Q: The target is a MalT-like TPR region domain-containing protein from Bryopsida, possibly a single domain of it.

Target sequence: MASLQASIEWCKEGNKDHELLLLLVKKQQAISLYDNNEVNSAKAKFEELLELERKEYGGSSVIIAETLKYLGDVHVALKDKTQAAKHYSRALHILRKQLGPIDKTVKQFEQYIKQLNL

Starting nanobody, numbered sequentially along the chain: QVQLVESGGGLVQPGGSLRLSCAASGFTVSDATFAWFRQAPGKEREGVSWLLRYLGLTTYVDSVKDRFTISRHNANNTVYLQMNMLKPEDTAIYYCAALRFPKHGRVPLPELYWGQGTQVTVSS

Structure prediction before any mutation:
């Protein structure tokens, strides 16, 4: 089985696909920190990741919305309702714009946010 | 043993359709990010479509958007690429790839798996 570093090296530098693979790996690393209750470390990782994703894909990519959803979750865990709501609202705005307001994924995400009672 | 097996390639006329399958074994498809890559003769391998873990969000390169659809079917542990309105420039070997993070003891480690590829030829 290939290691993470070997798999990243297999993708060519500067290719958009290489950048997306790298960003997805970084996202999972942040998720793993969050799942292990290292919430502040996860926050820092997701914030770094968000900036990289904005640089690569612009501020309205669906890829960004996924990271913003996780940042919302991080802030829920930190009991910071204002920042959680901000991140979720930003993610929802992107999904509505890219997928349309009646899209099933958009509706599922709206329901997710509503159930959090922020 | 983790394995990805592609199928569904073949020869098709321009404007035709094919559905590629990527059957996974050794893990559950909902636990991974999937991608389809392709490599045309004399060209570098390029990503075509991605299926992300959260909510099954999908993304595509512009050249295939609205013609190709990536999907996941959990009951048969398979990822598909539906290819419609095929053009000669879609001719390539298509590879399924999966990014997983299996745990080895306490630490999940990233692993990237590739299928062997399936040939798609779009020609008159």
């Amino acid at each position: 089985m290939a290691s993470l570093q070997a798999s990243i090296e297999w993708c060519k530098e500067g290719n958009k696909d290489h950048e997306l693979l790298l960003l997805l790996v970084k996202k999972q690393q942040a998720i793993s920190l969050y799942d292990n209750n290292e919430v502040n470390s996860a926050k820092a990782k997701f914030e770094e990741l968000l900036e990289l994703e904005r640089k690569e894909y612009g501020g309205s990519s669906v890829i960004i919305a996924e990271t913003l959803k996780y940042l919302g979750d991080v802030h829920v865990a930190l009991k910071d309702k204002t920042q959680a709501a901000k991140h979720y609202s930003r993610a929802l705005h992107i999904l509505r714009k890219q997928l349309g307001p009646i899209d099933k994924t958009v509706k599922q995400f709206e329901q997710y946010i509503k159930q959090l009672n922020l | 043993q983790v394995q990805l097996v592609e199928s569904g390639g073949g020869l098709v006329q321009p404007g035709g359709s094919l559905r590629l399958s990527c059957a996974a074994s050794g893990f559950t498809v909902s636990d991974a990010t999937f991608a389809w890559f392709r490599q045309a003769p004399g060209k570098e391998r390029e990503g075509v479509s991605w299926l992300l873990r959260y909510l099954g969000l999908t993304t595509y390169v512009d050249s295939v958007k609205d013609r190709f659809t990536i999907s996941r079917h959990n009951a048969n542990n398979t990822v598909y690429l539906q290819m419609n309105m095929l053009k000669p420039e879609d001719t390539a070997i298509y590879y399924c790839a999966a990014l997983r993070f299996p745990k080895h003891g306490r630490v999940p480690l990233p692993e990237l798996y590739w299928g062997q590829g399936t040939q798609v030829t779009v020609s008159s």

All structures and binding effects here are computed, not measured.

Would R53M in CDR2, with F101S and R106T in CDR3, make the predicted binding better or worse?

A: Better, and this design becomes the parent sequence. F101 lay against target V25 and Q28, whereas S101 hydrogen-bonds to Q28 and S32, which may suit that polar patch. M53 trades arginine's hydrogen bond to target Q28 for a backbone bond to E66. T106 grazes target N36, where R106 had no steady contact. No single mutation can take the credit.

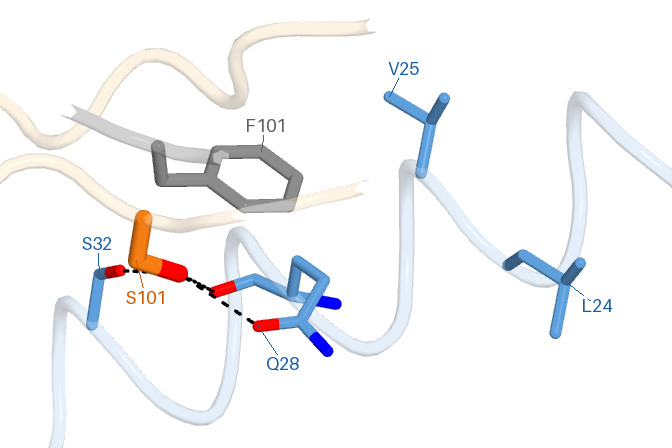
F101S near target V25, Q28 and S32, with the old side chain gray, the new one orange and target residues blue. Dashes in these pictures mark polar contacts in a single prediction; the text goes by what most predictions agree on, which may be fewer bonds.

Q: With S101L, G105L and P108A in CDR3, how would the binder fare against the parent sequence?

A: Likely far worse, with no reliable pose predicted. Leucine cannot make the side-chain hydrogen bonds of S101, L105 adds bulk near target N36, and alanine replaces a proline resting on target S32. Any of these could contribute.

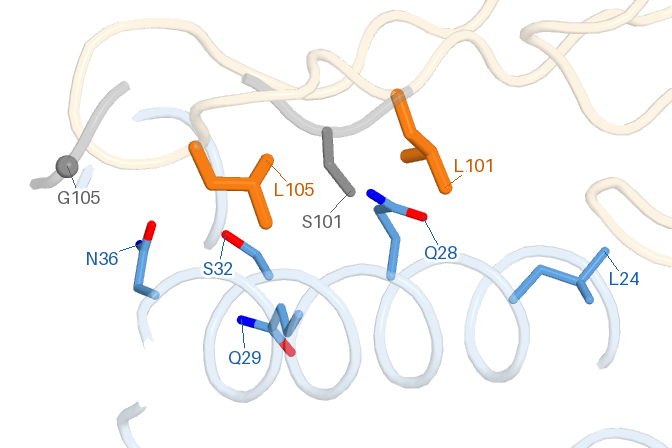
S101L and G105L near target Q28, S32 and N36.

Q: Is L52R in CDR2 expected to be enhancing, neutral or detrimental for affinity?

A: Strongly detrimental in the prediction, which finds no convincing placement. L52 nestles against target V62, I63 and E66. Arginine might seem a partner for the glutamate, but a long, charged side chain probably fits poorly beside the two hydrophobic residues.

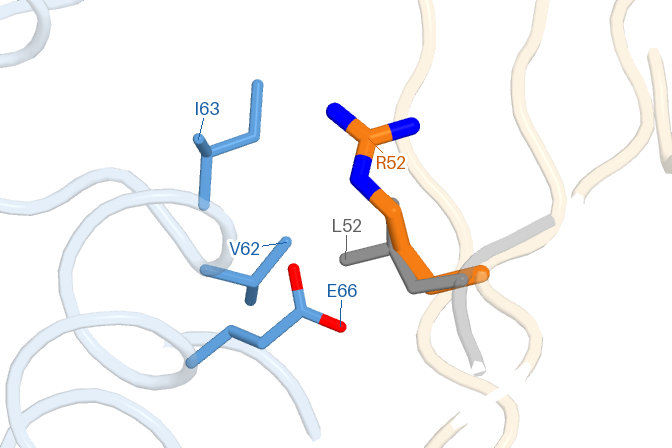
L52R near target V62, I63 and E66.

Q: Do L52Y and Y54L, with H104K in CDR3, improve, impair or maintain predicted binding?

A: They likely impair it greatly, leaving the pose uncertain. Tyrosine may crowd the site of L52, while leucine removes the ring that Y54 lays against target E66, K69 and F109. H104 only brushed target N36, so I suspect the CDR2 mutations, though neither is isolated.

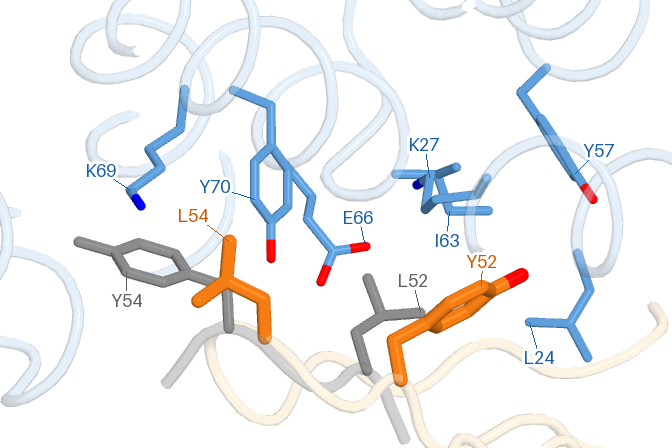
Y54L and L52Y near target I63, E66, K69 and Y70.

Q: Would L57V in CDR2 make the modelled binding better or worse?

A: Worse. L57 reaches target V62, L95 and T105, while the shorter valine keeps only V62. Neighboring contacts shift too, with binder Y54 losing target F109 and gaining Y70. Hydrophobic character alone seems insufficient without leucine's reach.

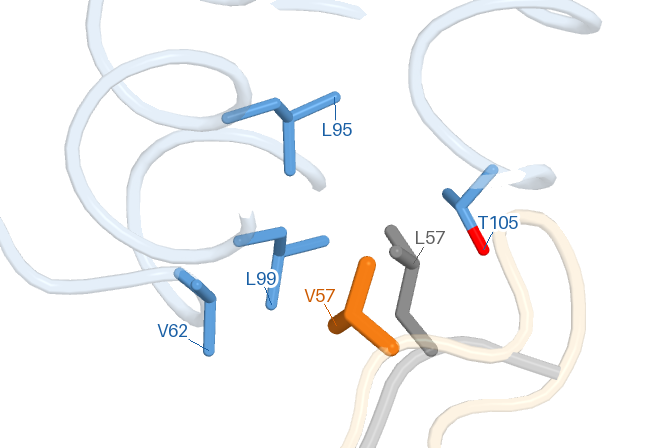
L57V near target V62, L95 and T105.

Q: How would a binder carrying W50Y in CDR2 compare with the parent sequence?

A: It is predicted to do better, and becomes the new parent sequence. Both rings sit against target L20 and L24, and binder L57 loses its contact with target T105, so the contacts don't explain the gain.

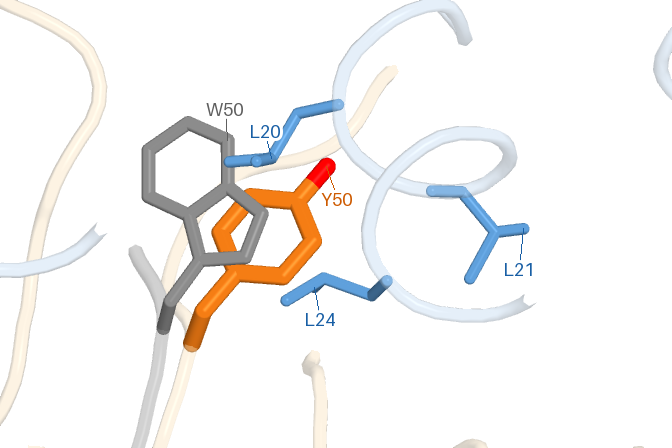
W50Y near target L20, L21 and L24.

Q: How would you classify T33W in CDR1, with L55F and T59S in CDR2?

A: Highly detrimental to predicted affinity. W33 presses against target L21 and L24, where threonine only skimmed L24 and Q28. F55 keeps target T105 and F109, loses Q108 and spreads onto A65, E66, K69 and L95. S59 gives up threonine's contact with target I63. Binder Y54 and L57 lose F109 and L95 respectively, so the new rings may be displacing useful packing.

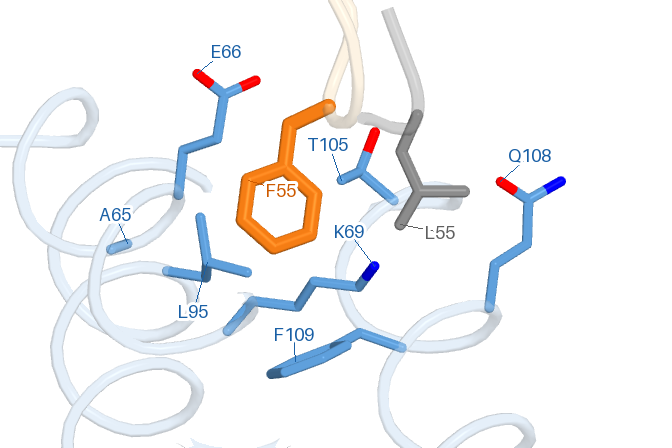
L55F near target E66, K69, L95 and F109.

Q: What is your estimate for S101Y alone?

A: It likely impairs binding severely. Serine's hydrogen bond to target S32 gives way to a ring lying along Q28, I31 and S32 and hydrogen-bonding to D35. The added contacts don't account for the drop, but the position may simply favor a small side chain.

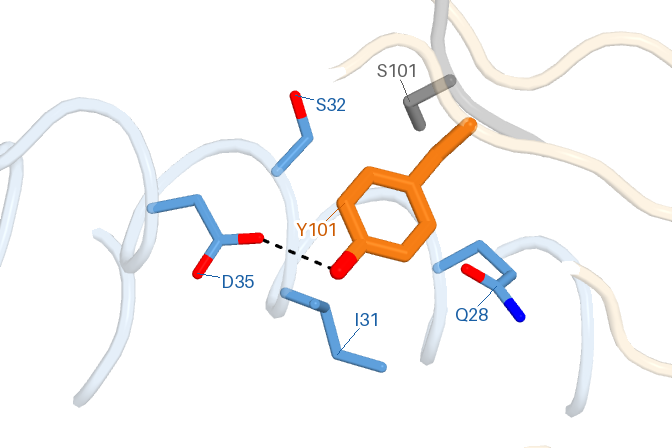
S101Y near target Q28, I31, S32 and D35.

Q: Would L52R and L57F, with L99I in CDR3, be better or worse?

A: Far worse in the prediction, with no dependable binding mode. The parent's L57 touches target L95, and its L99 touches L24, V25 and Q28. L52R was very damaging alone and could be enough here, so this says little about the other mutations.

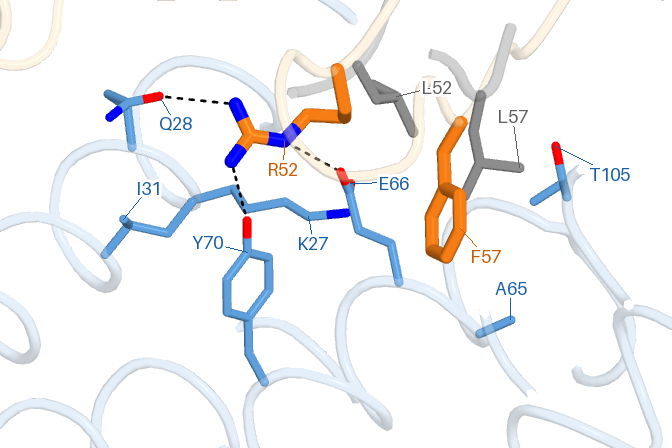
L52R and L57F near target A65, E66, Y70 and T105.

Q: Were the binder to carry Y50W, M53L and T106R, how would it fare?

A: Likely worse than the parent sequence. W50 still meets target L20 and L24, and L53 keeps the backbone bond to E66. R106 loses threonine's backbone hydrogen bond to target N36 and scarcely touches it. That loss may matter, as may undoing the favorable W50Y.

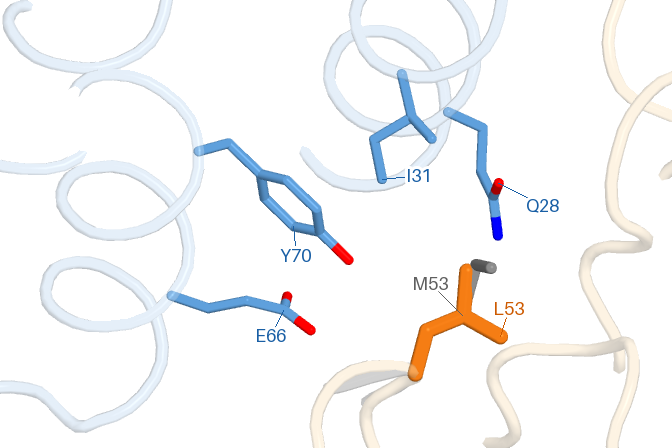
M53L near target Q28, I31, E66 and Y70.

Q: Are Y54Q, L57Q and T106Q together enhancing, neutral or detrimental?

A: Very detrimental, as computed, and the binder finds no settled position. Glutamines replace the ring against target K69 and F109, the leucine against L95 and the threonine bonded to N36. Polar amides probably substitute poorly at the hydrophobic CDR2 contacts.

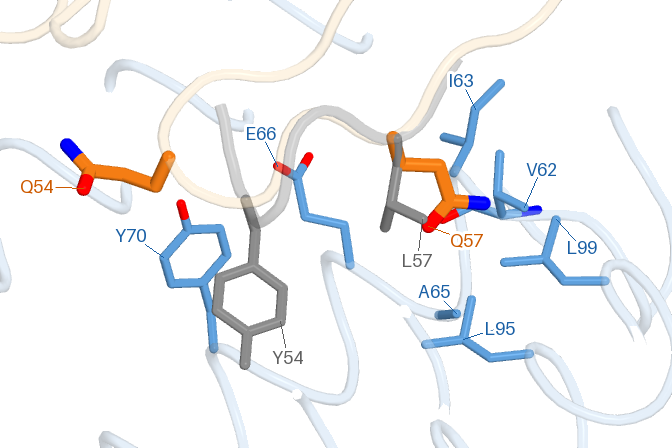
Y54Q and L57Q near target V62, E66 and L95, with the variant laid onto the parent's pose.

Q: Do L55T, with R100S and E111Y in CDR3, improve, impair or maintain binding?

A: They are expected to impair it badly, and no trustworthy pose emerges. R100 hardly reached target Q28 and E111 had no steady partner, while L55 rested against T105, Q108 and F109. Shortening that leucine and making it polar is a plausible cause, though not isolated.

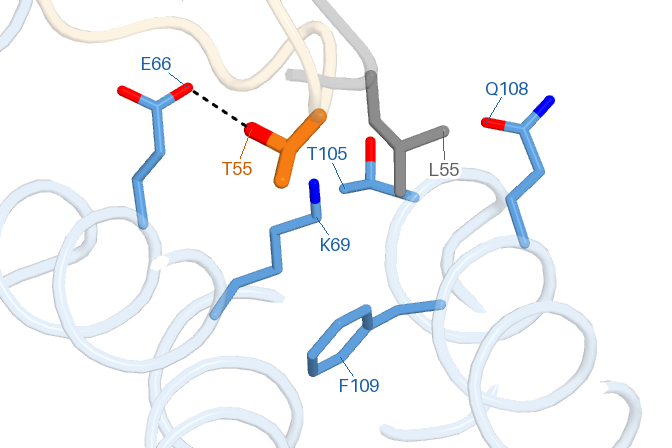
L55T near target T105, Q108 and F109.

Q: Would T33V and L57T, with L112G in CDR3, make things better or worse?

A: Predicted binding is much worse, with the placement unresolved. T33 made only glancing contacts, but L57T shortens the side chain reaching target L95. Glycine removes the one lying against target S7 and L21, and its flexibility could loosen the backbone bond to S7.

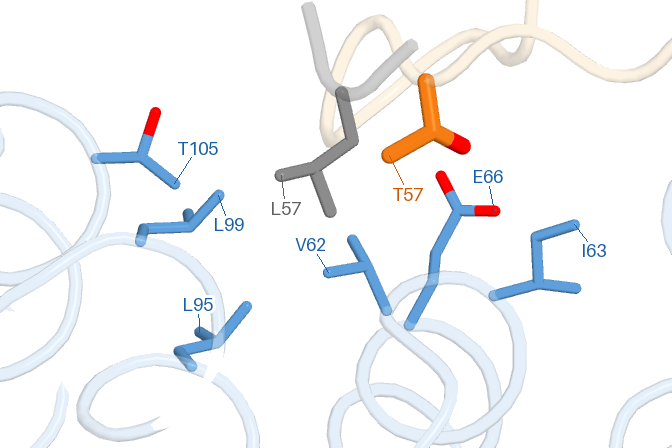
L57T near target V62, L95 and T105.

Q: How would Y50W, Y54F and S101F fare against the parent sequence?

A: Likely far worse. W50 and F54 keep the contacts of the tyrosines they replace. F101 exchanges the hydrogen bond to target S32 for packing against Q28 and Q29, and binder M53 loses its bond to E66. The result fits the earlier preferences at positions 50 and 101, leaving Y54F itself undecided.

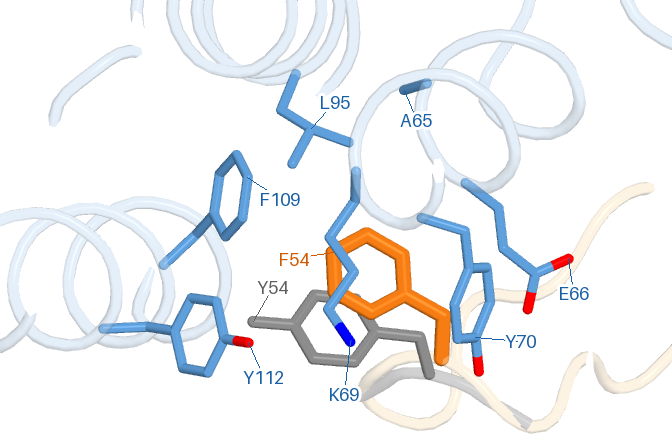
Y54F near target E66, K69 and F109.

Q: How would you classify G105S, P108A and L109P in CDR3?

A: Enhancing for predicted affinity, and this becomes the parent sequence. S105 makes a backbone hydrogen bond to target S32, where glycine had no steady contact. A108 loses proline's light touch on S32 and N36, and position 109 has no lasting contact before or after. Binder S101 shifts its hydrogen bond from S32 to the Q28 backbone, and T106 settles against L33 and N36. The mutations may jointly reshape the loop.

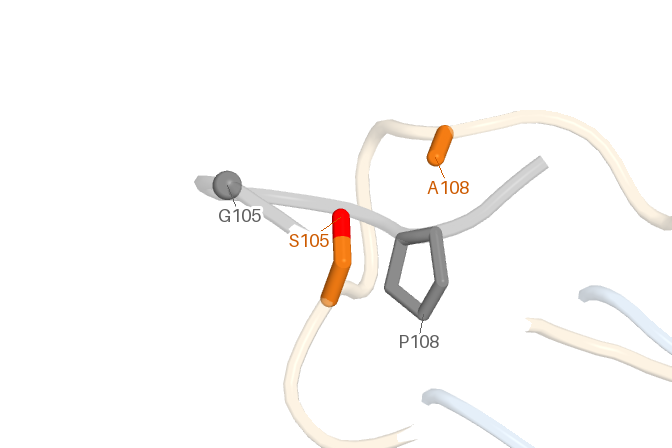
G105S and P108A, with the old binder laid onto the new pose and no target residue close enough to draw.

Q: Does L99R improve, impair or maintain binding?

A: It likely impairs it sharply, and no credible pose remains. L99 sits against target L24, V25 and Q28, a largely hydrophobic spot where arginine's charge is probably costly to bury.

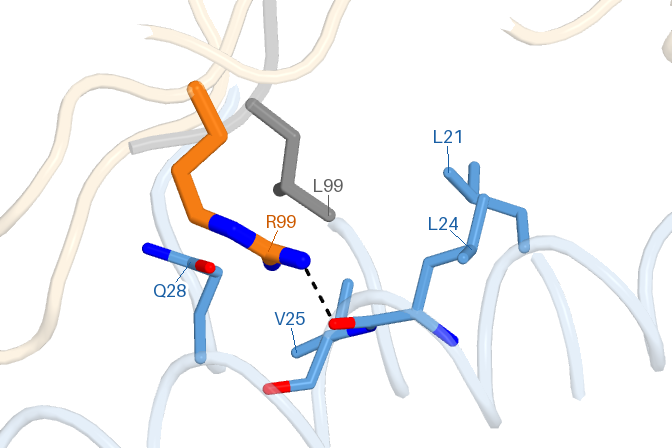
L99R near target L24, V25 and Q28.

Q: Which design comes out best overall?

A: The one carrying W50Y, R53M, F101S, G105S, R106T, P108A and L109P. It is predicted to bind far better than the start, with a confidently modelled interface.

Its sequence: QVQLVESGGGLVQPGGSLRLSCAASGFTVSDATFAWFRQAPGKEREGVSYLLMYLGLTTYVDSVKDRFTISRHNANNTVYLQMNMLKPEDTAIYYCAALRSPKHSTVAPPELYWGQGTQVTVSS

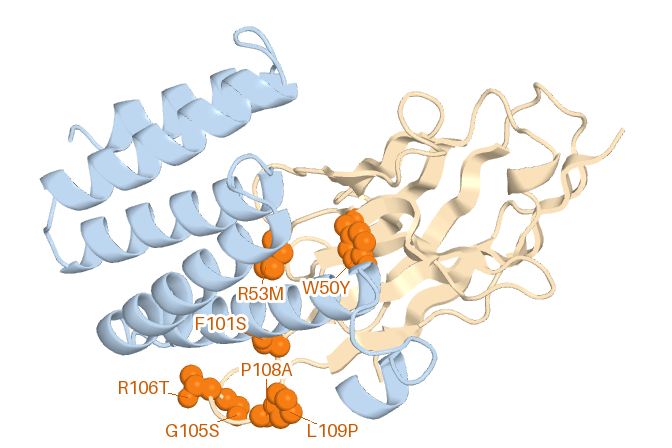
The final complex, with the target pale blue, the binder pale orange and side chains that differ from the start as orange spheres.

Q: What does this target want from a binder?

A: The predictions favor leucines on its hydrophobic patches: binder L52 against target V62 and I63, L57 reaching L95, and L99 against L24 and V25. Single mutations support each of these. They also favor tyrosine over tryptophan at binder position 50, beside target L20 and L24, where it hydrogen-bonds to D17 in the final model.

With less direct evidence, they favor keeping binder Y54 and L55 against target F109, and L112 against L4, S7 and L21. Framework residues F37 and W114 cover target W10, and the backbones of binder residues 53 and 54 bond to E66.

Along the polar stretch of target Q28, S32 and N36, the predictions favor small polar residues: binder S101, S105 and T106, the last two supported only in combinations. They argue against arginine at 52 or 99, a shorter side chain at 57 and bulk at 101, even when that bulk adds contacts.